Mutations in a nanobody designed against a Brevibacillus chemotaxis protein

The target is a chemotaxis protein from Brevibacillus, or possibly one domain of it. The site spans helices and adjoining loops, where hydrophobic side chains lie among charged residues and exposed backbone groups.

Target sequence: MNPIYFAYAQAVAKIGGAIRETANKYGEISSCKPETIDDIRAMKEGYQQLLKEFKSQKAELNSITAPGIVENEHAQLVNIFSEYIQATQSLINSLDIDNLKADTTMFEGGLEKQRLASAKIVAITKVMAEKLSK

Starting nanobody: QVQLVESGGGLVQAGGTLKLSCAASGSISSLNAMAWYRQAPGKQRELVASIDSRGSTNYADSVKGRFTISKDNAENTLYLRMNSLKPEDTAVYYCKALEYRRGSPYDYWGQGTQVTVSS

The predicted pose of the binder on its target:
Amino acid sequence: MNPIYFAYAQAVAKIGGAIRETANKYGEISSCKPETIDDIRAMKEGYQQLLKEFKSQKAELNSITAPGIVENEHAQLVNIFSEYIQATQSLINSLDIDNLKADTTMFEGGLEKQRLASAKIVAITKVMAEKLSK
Amino acid sequence: QVQLVESGGGLVQAGGTLKLSCAASGSISSLNAMAWYRQAPGKQRELVASIDSRGSTNYADSVKGRFTISKDNAENTLYLRMNSLKPEDTAVYYCKALEYRRGSPYDYWGQGTQVTVSS
């Protein structure tokens, strides 16, 4: 592999690993079965903290200069990750725990958009890996 | 999926007592929280009292010491006992439940019952 392509792939993979770790924590929160309203409040606060991690990781990803061969794909990756972050924010905003309110449509819409964005990230990173191996 | 129906509203003199009931169409023991809200004419809907699955209660400052929220899991019914009623308690009172089910939160609202406190 071209050394410039290898260095780029390593930088993206490092950020991708951090994103996966944050997503695992997100999944752990989502797998809990809350009993009390305080449990749901703690879930929301946990999601808010992980959203901060995702935003930092997006900024880090966006700061990487991509080789020309994957320049368009890198821009798409940043945009797709931004869609994931926006979906996460929407899901968090659906929970008005202090008023015992929840917007189920917004919450489930956020989950679906996260799932779609995750699938797009897998697809675009596969294309990038193929291009970089040439 | 849970239907809530309020009853027990009506006209009462200031200083009087009234007990609201909210019958649920299913088990309330699995609900994360239940609450009473009220909406007075020209005002925003406000939380009056809440009770969680473990029986912990919370009250708006304006009703503390006068109102008591309770529930009966066997009868699937939420209650609000209102003592020392004031004209400012006049409102439509709504029953509400929150349920986190299969990874998603769900709101359930009743249709409301009118409470009118005459001076």

Residues are numbered sequentially along each chain, not by an antibody scheme. All structures and binding outcomes here are computed rather than measured.

In the starting model, the binder's CDR1 and CDR2 loops meet the target around Pro34 to Ile40, while CDR3 lies mainly against the stretch from Leu95 to Glu108. Each trial is built on and compared with the reference, the best design so far.

Trial 1. K96N leaves predicted affinity about the same, and the starting design remains the reference. In CDR3, Lys96 hydrogen-bonds to the backbone of target Leu100 and rests against Leu100 and Lys101. The shorter asparagine keeps the bond but loses the packing. Binder Leu98 meanwhile gains contact with target Ile40 and Leu100, which may offset the loss. A positive charge seems unnecessary here.

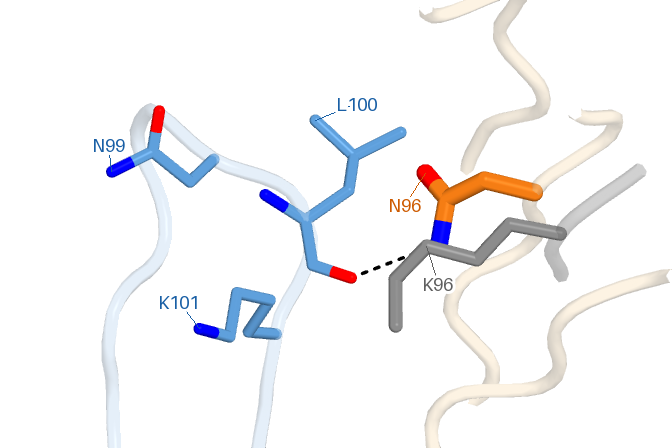
K96N beside target Asn99, Leu100 and Lys101, with the old side chain gray, the new one orange and target residues blue. The close-ups each come from a single predicted structure, whose polar contacts are dashed; the text follows the consensus of the predictions, so the two can differ.

Trial 2. With Y106E and D107R, predicted affinity decreases sharply, and neither is kept. In the reference CDR3, Tyr106 touches target Thr104 and hydrogen-bonds to Glu108, while Asp107 lies against target Lys101 and bonds to the Ala102 backbone. The variant cannot be placed reliably on the target. Repulsion is a plausible cause, since the mutations would put an acid near Glu108 and a base near Lys101.

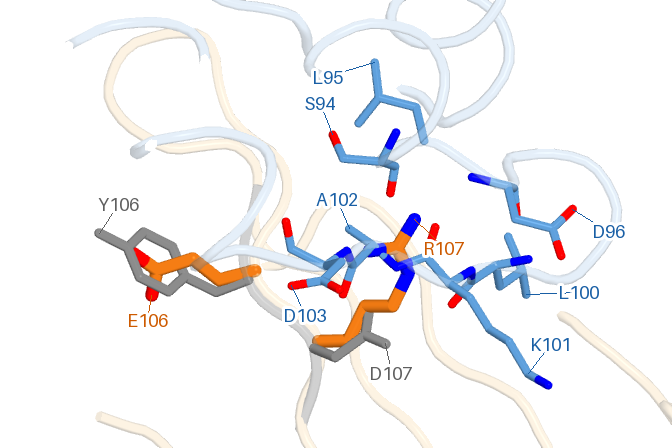
Y106E and D107R, overlaid on the reference pose, near target Asp96, Lys101, Ala102 and Asp103.

Trial 3. P105F increases predicted affinity and gives a new reference. Pro105 in CDR3 sits against target Leu95, Ala102 and Phe107, with its backbone hydrogen-bonded to Thr104. Phenylalanine preserves all of this and also reaches Ile40, suggesting that the larger ring fills a hydrophobic patch that proline only partly covers. Binder Tyr100 also gains a hydrogen bond to the backbone of target Ser30.

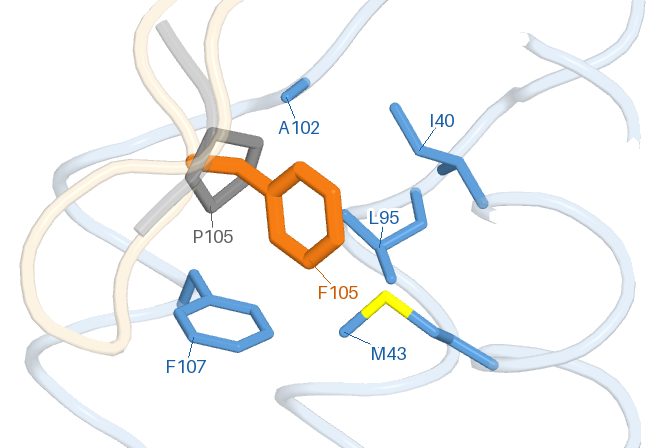
P105F among target Ile40, Met43, Leu95, Ala102 and Phe107.

Trial 4. After R102K, predicted affinity is essentially unchanged, so the reference stands. Neither arginine nor lysine makes lasting contact with the target from this CDR3 position, which fits a neutral result for a mutation that conserves charge.

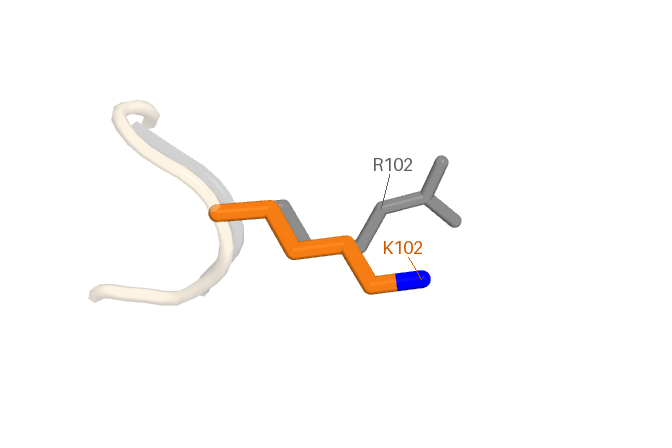
R102K, with no target residue near enough to be drawn.

Trial 5. D52N, S53H and Y100L together bring a large decrease in predicted affinity and are discarded. In the reference CDR2, Asp52 touches target Thr36 and Ser53 bonds to the backbone of target Glu35. In CDR3, Tyr100 spans target Ser30, Pro34 and Met43. No dependable complex emerges for the variant. Disturbing both loops may loosen this side of the interface, but the effects cannot be separated.

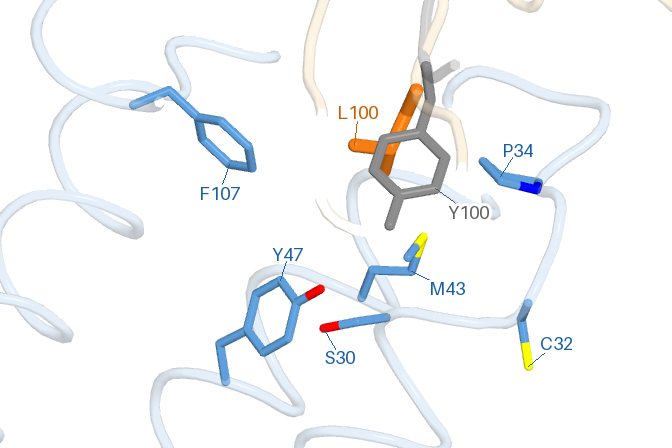
Y100L near target Ser30, Pro34, Met43 and Tyr47.

Trial 6. Y100N, F105I and Y106K decrease predicted affinity steeply, leaving the reference in place. Each removes an aromatic ring from CDR3: Tyr100 from target Pro34 and Met43, Phe105 from the patch around target Leu95, and Tyr106 from target Thr104. The variant's position is uncertain, so its contacts are unknown. The combined loss of broad packing surfaces is a likely explanation.

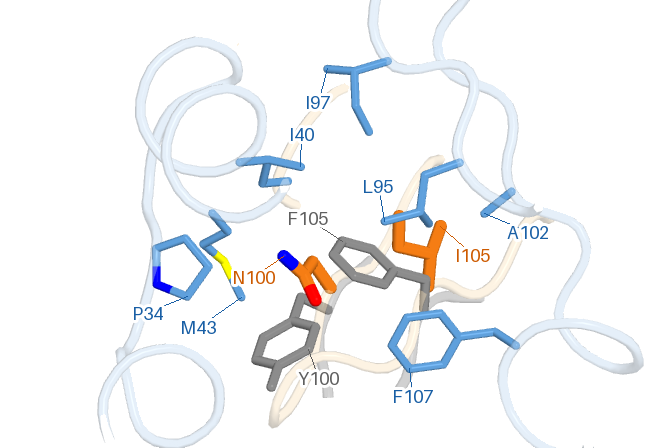
F105I and Y100N, overlaid on the reference pose, near target Pro34, Ile40, Met43, Leu95 and Phe107.

Trial 7. The combination S104G, F105L and D107S decreases predicted affinity and is dropped. Binder Ser104 contacts target Phe107 and hydrogen-bonds to Glu108, whereas glycine only grazes the surface. Leu105 still meets target Leu95 and Ala102 but loses Ile40, Phe107 and the backbone bond to Thr104. Ser107 retains little contact with target Ala102. These smaller CDR3 residues appear to cover the site less well, despite some gains by their neighbours.

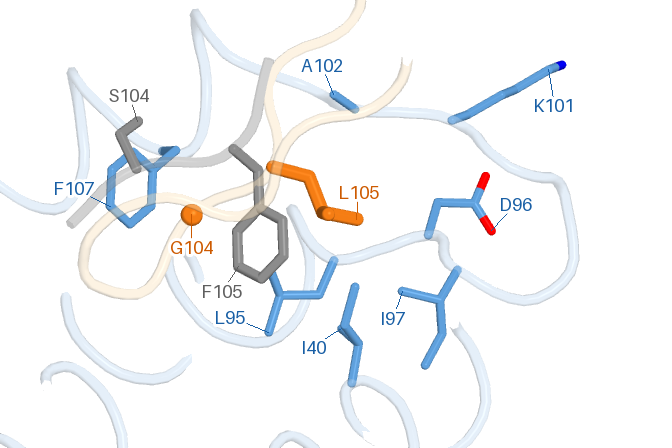
F105L and S104G near target Ile40, Leu95, Ala102 and Phe107.

Trial 8. With S53K and S104V, predicted affinity increases, and both enter the reference. In CDR2, Lys53 bonds through its own backbone to that of target Glu35 and now also lies against this acidic residue, where a positive charge may help, although no salt bridge is modelled. In CDR3, Val104 gives up serine's hydrogen bond to target Glu108 but still touches Glu108 and Phe107, whose ring may suit a nonpolar neighbour. Binder Phe105 also gains contact with target Met43. Either mutation, or both, could account for the improvement.

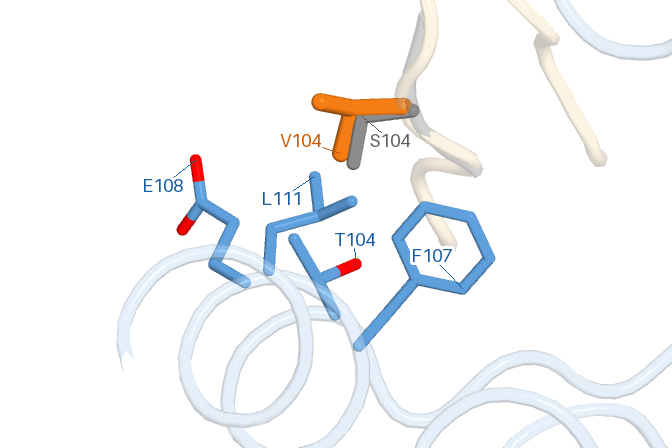
S104V beside target Thr104, Phe107, Glu108 and Leu111.

Trial 9. R54F, V104G and Y106R cause a large decrease in predicted affinity and are not retained. The variant has no well-defined placement. The mutations remove the salt bridge from CDR2 Arg54 to target Glu35, the valine against target Phe107 and the ring against target Thr104. Any of these losses could contribute.

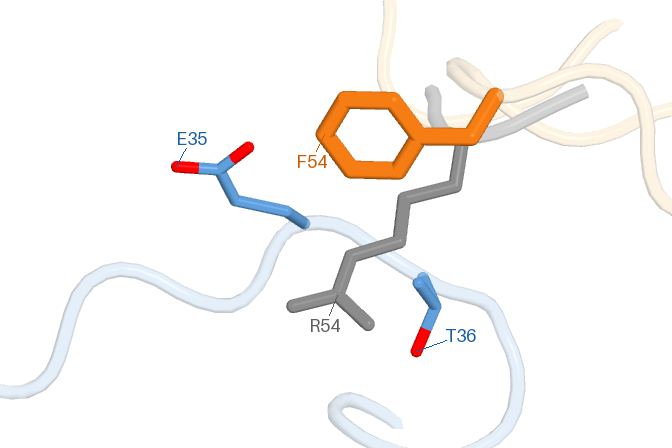
R54F beside target Glu35 and Thr36.

Trial 10. When R54K is paired with Y100F, predicted affinity decreases, and the reference holds. Lys54 preserves the salt bridge to target Glu35, and Phe100 still covers target Ser30, Pro34 and Met43. The visible loss is the hydrogen bond to the Ser30 backbone. This suggests a role for the tyrosine hydroxyl, although lysine may also be a poorer partner for Glu35 than arginine.

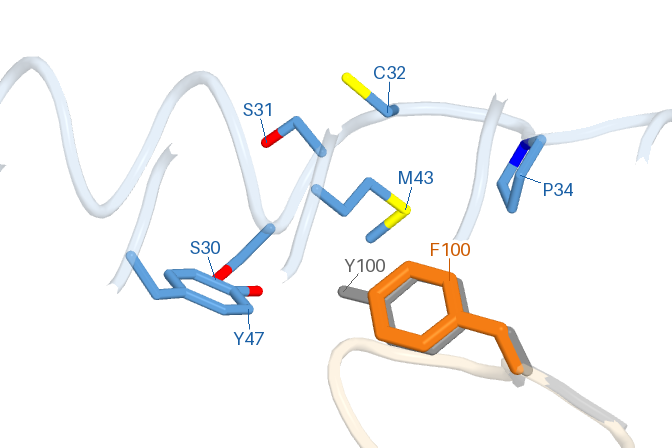
Y100F near target Ser30, Pro34, Met43 and Tyr47.

Trial 11. K96L, L98F and Y106F increase predicted affinity, and all three CDR3 mutations are carried forward. Leu98 only brushes the target, whereas Phe98 settles against Ile40, Ile97, Leu100 and Lys101. Leu96 stays against target Leu100 without lysine's hydrogen bond, and Phe106 keeps the contact with target Thr104. Better filling of a largely hydrophobic surface by Phe98 is a plausible contribution, but this trial does not isolate it.

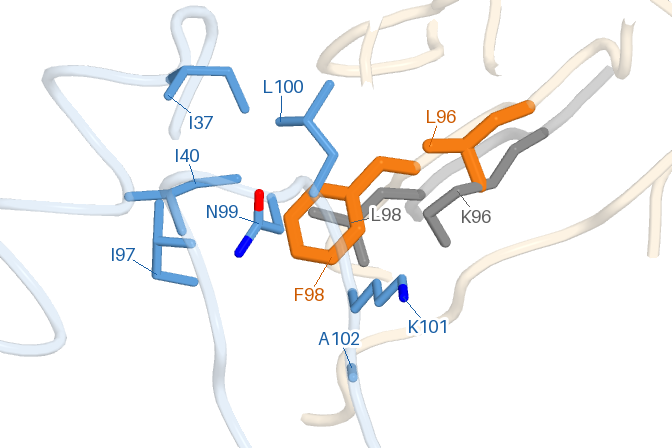
L98F and K96L among target Ile40, Ile97, Leu100 and Lys101.

Trial 12. L96Y with F98I decreases predicted affinity, so neither is adopted. Tyr96 keeps the contact with target Leu100, adds Lys101 and hydrogen-bonds to the Ala102 backbone. Ile98 meets target Leu100 and Ala102 but no longer reaches Ile40, Ile97 or Lys101. The added polar contact apparently does not make up for the lost hydrophobic packing.

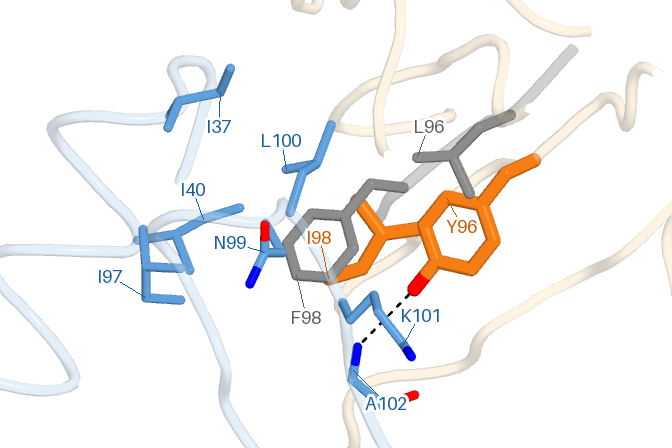
F98I and L96Y near target Ile40, Ile97, Leu100, Lys101 and Ala102.

Trial 13. With D52N, S56D and F106L, predicted affinity decreases greatly, and the reference is unchanged. In CDR2, Asn52 keeps the contact with target Thr36 but loses Ile37, while position 56, previously free of the target, now skims Thr36. Leu106 still meets target Thr104, and binder Phe98 loses target Ile97. These modest shifts do not readily explain so large a decrease.

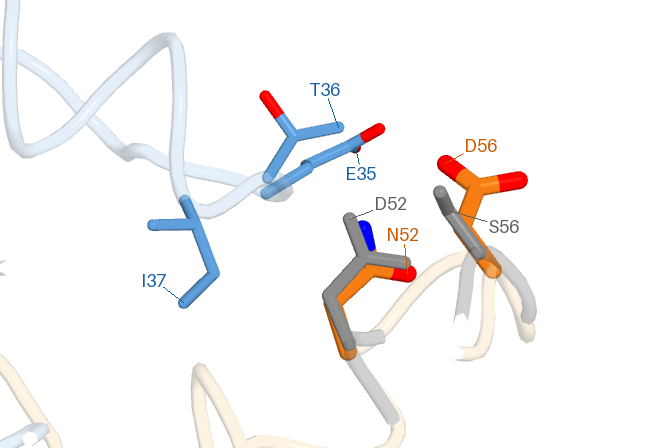
D52N and S56D beside target Glu35, Thr36 and Ile37.

Trial 14. F98I alone decreases predicted affinity sharply and is rejected. Without the ring that spans target Ile40, Ile97, Leu100 and Lys101, the binder cannot be positioned with confidence. Isoleucine is also hydrophobic, so the ring's size and flat shape probably matter. The milder result in trial 12 suggests that Tyr96 partly cushions the same loss.

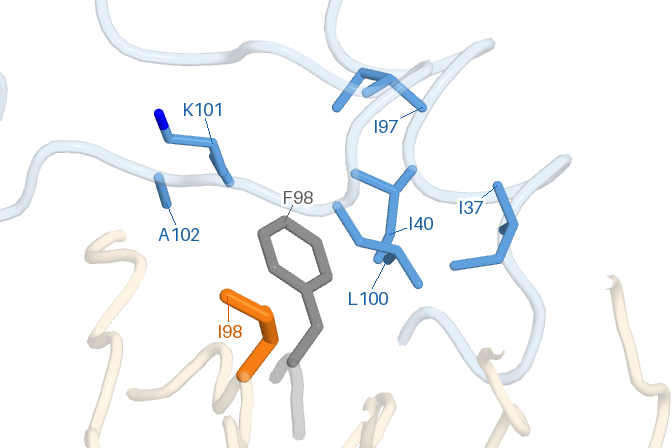
F98I among target Ile40, Ile97, Leu100 and Lys101.

Trial 15. Y100L, F105W and F106W produce a large decrease in predicted affinity and are set aside. Binder Leu100 touches only target Pro34, giving up Met43 and both the contact and the hydrogen bond with Ser30. Trp105 keeps phenylalanine's contacts and adds target Pro34, while Trp106 stays on target Thr104. In CDR1, Asn32 and Ala33 lose their contacts with target Ile40 and Ile37. The missing tyrosine, displacement by the bulkier rings, or both may be responsible.

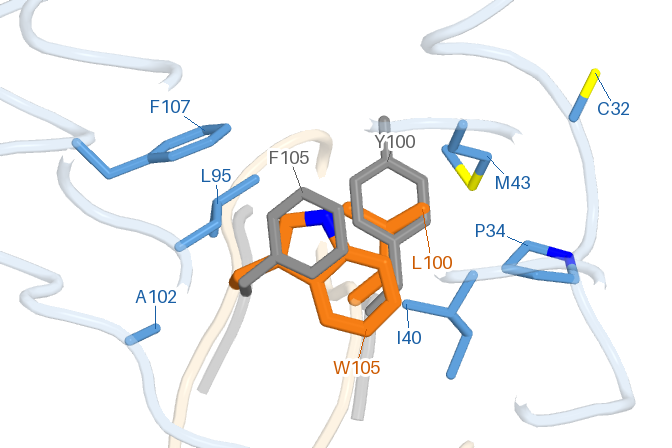
F105W and Y100L near target Pro34, Ile40, Met43, Leu95 and Phe107.

Trial 16. For F98S, predicted affinity decreases steeply, and Phe98 stays in the reference. The model finds no reliable arrangement for the variant. A small polar side chain would presumably leave target Ile40, Ile97 and Leu100 poorly covered, in keeping with the need for a larger residue inferred from F98I.

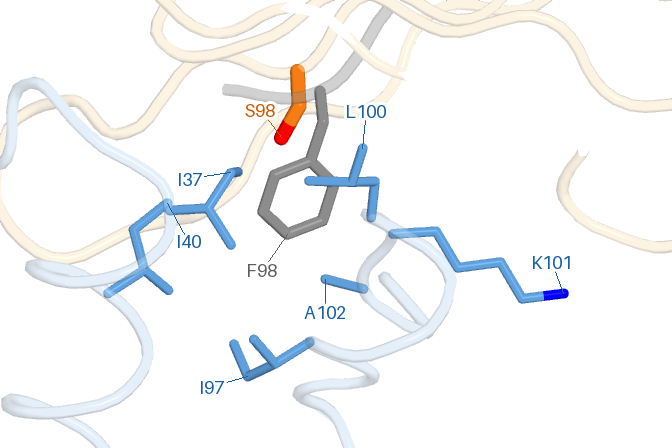
F98S among target Ile40, Ile97, Leu100 and Lys101.

The best design overall comes from trial 11 and carries S53K, K96L, L98F, S104V, P105F and Y106F. Its predicted affinity is far higher than that of the starting nanobody, and its interface is modelled with confidence.

Final nanobody: QVQLVESGGGLVQAGGTLKLSCAASGSISSLNAMAWYRQAPGKQRELVASIDKRGSTNYADSVKGRFTISKDNAENTLYLRMNSLKPEDTAVYYCLAFEYRRGVFFDYWGQGTQVTVSS

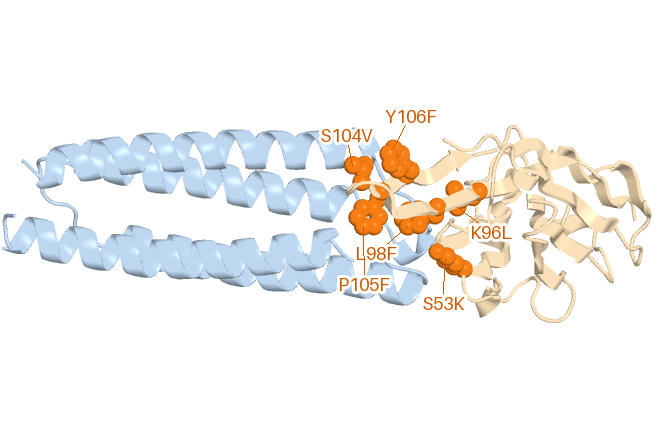
The whole final complex, with the target pale blue, the binder pale orange and the side chains that differ from the start as orange spheres.

Against this target, the predictions favor a CDR3 that lays aromatic rings over the hydrophobic centre of the site. Single mutations support two positions directly: binder Phe98, against target Ile40, Ile97 and Leu100, and binder Phe105, against target Ile40, Met43, Leu95 and Phe107. Tyrosine appears preferred at binder position 100, where it combines packing with a hydrogen bond to the target's Ser30 backbone, although it is only ever replaced alongside other residues.

Around this core, the evidence comes mainly from combined mutations. The favored binder has nonpolar Leu96 and Val104, an aromatic residue at 106, basic Lys53 and Arg54 beside target Glu35, Asp52 against target Thr36, and Asp107 beside target Lys101. Binder position 102 accepts either arginine or lysine. The predictions argue against smaller side chains at 98 and, less directly, against stripping rings from 100 and 105, placing like charges near target Lys101 and Glu108, or assuming that a still larger ring will do better.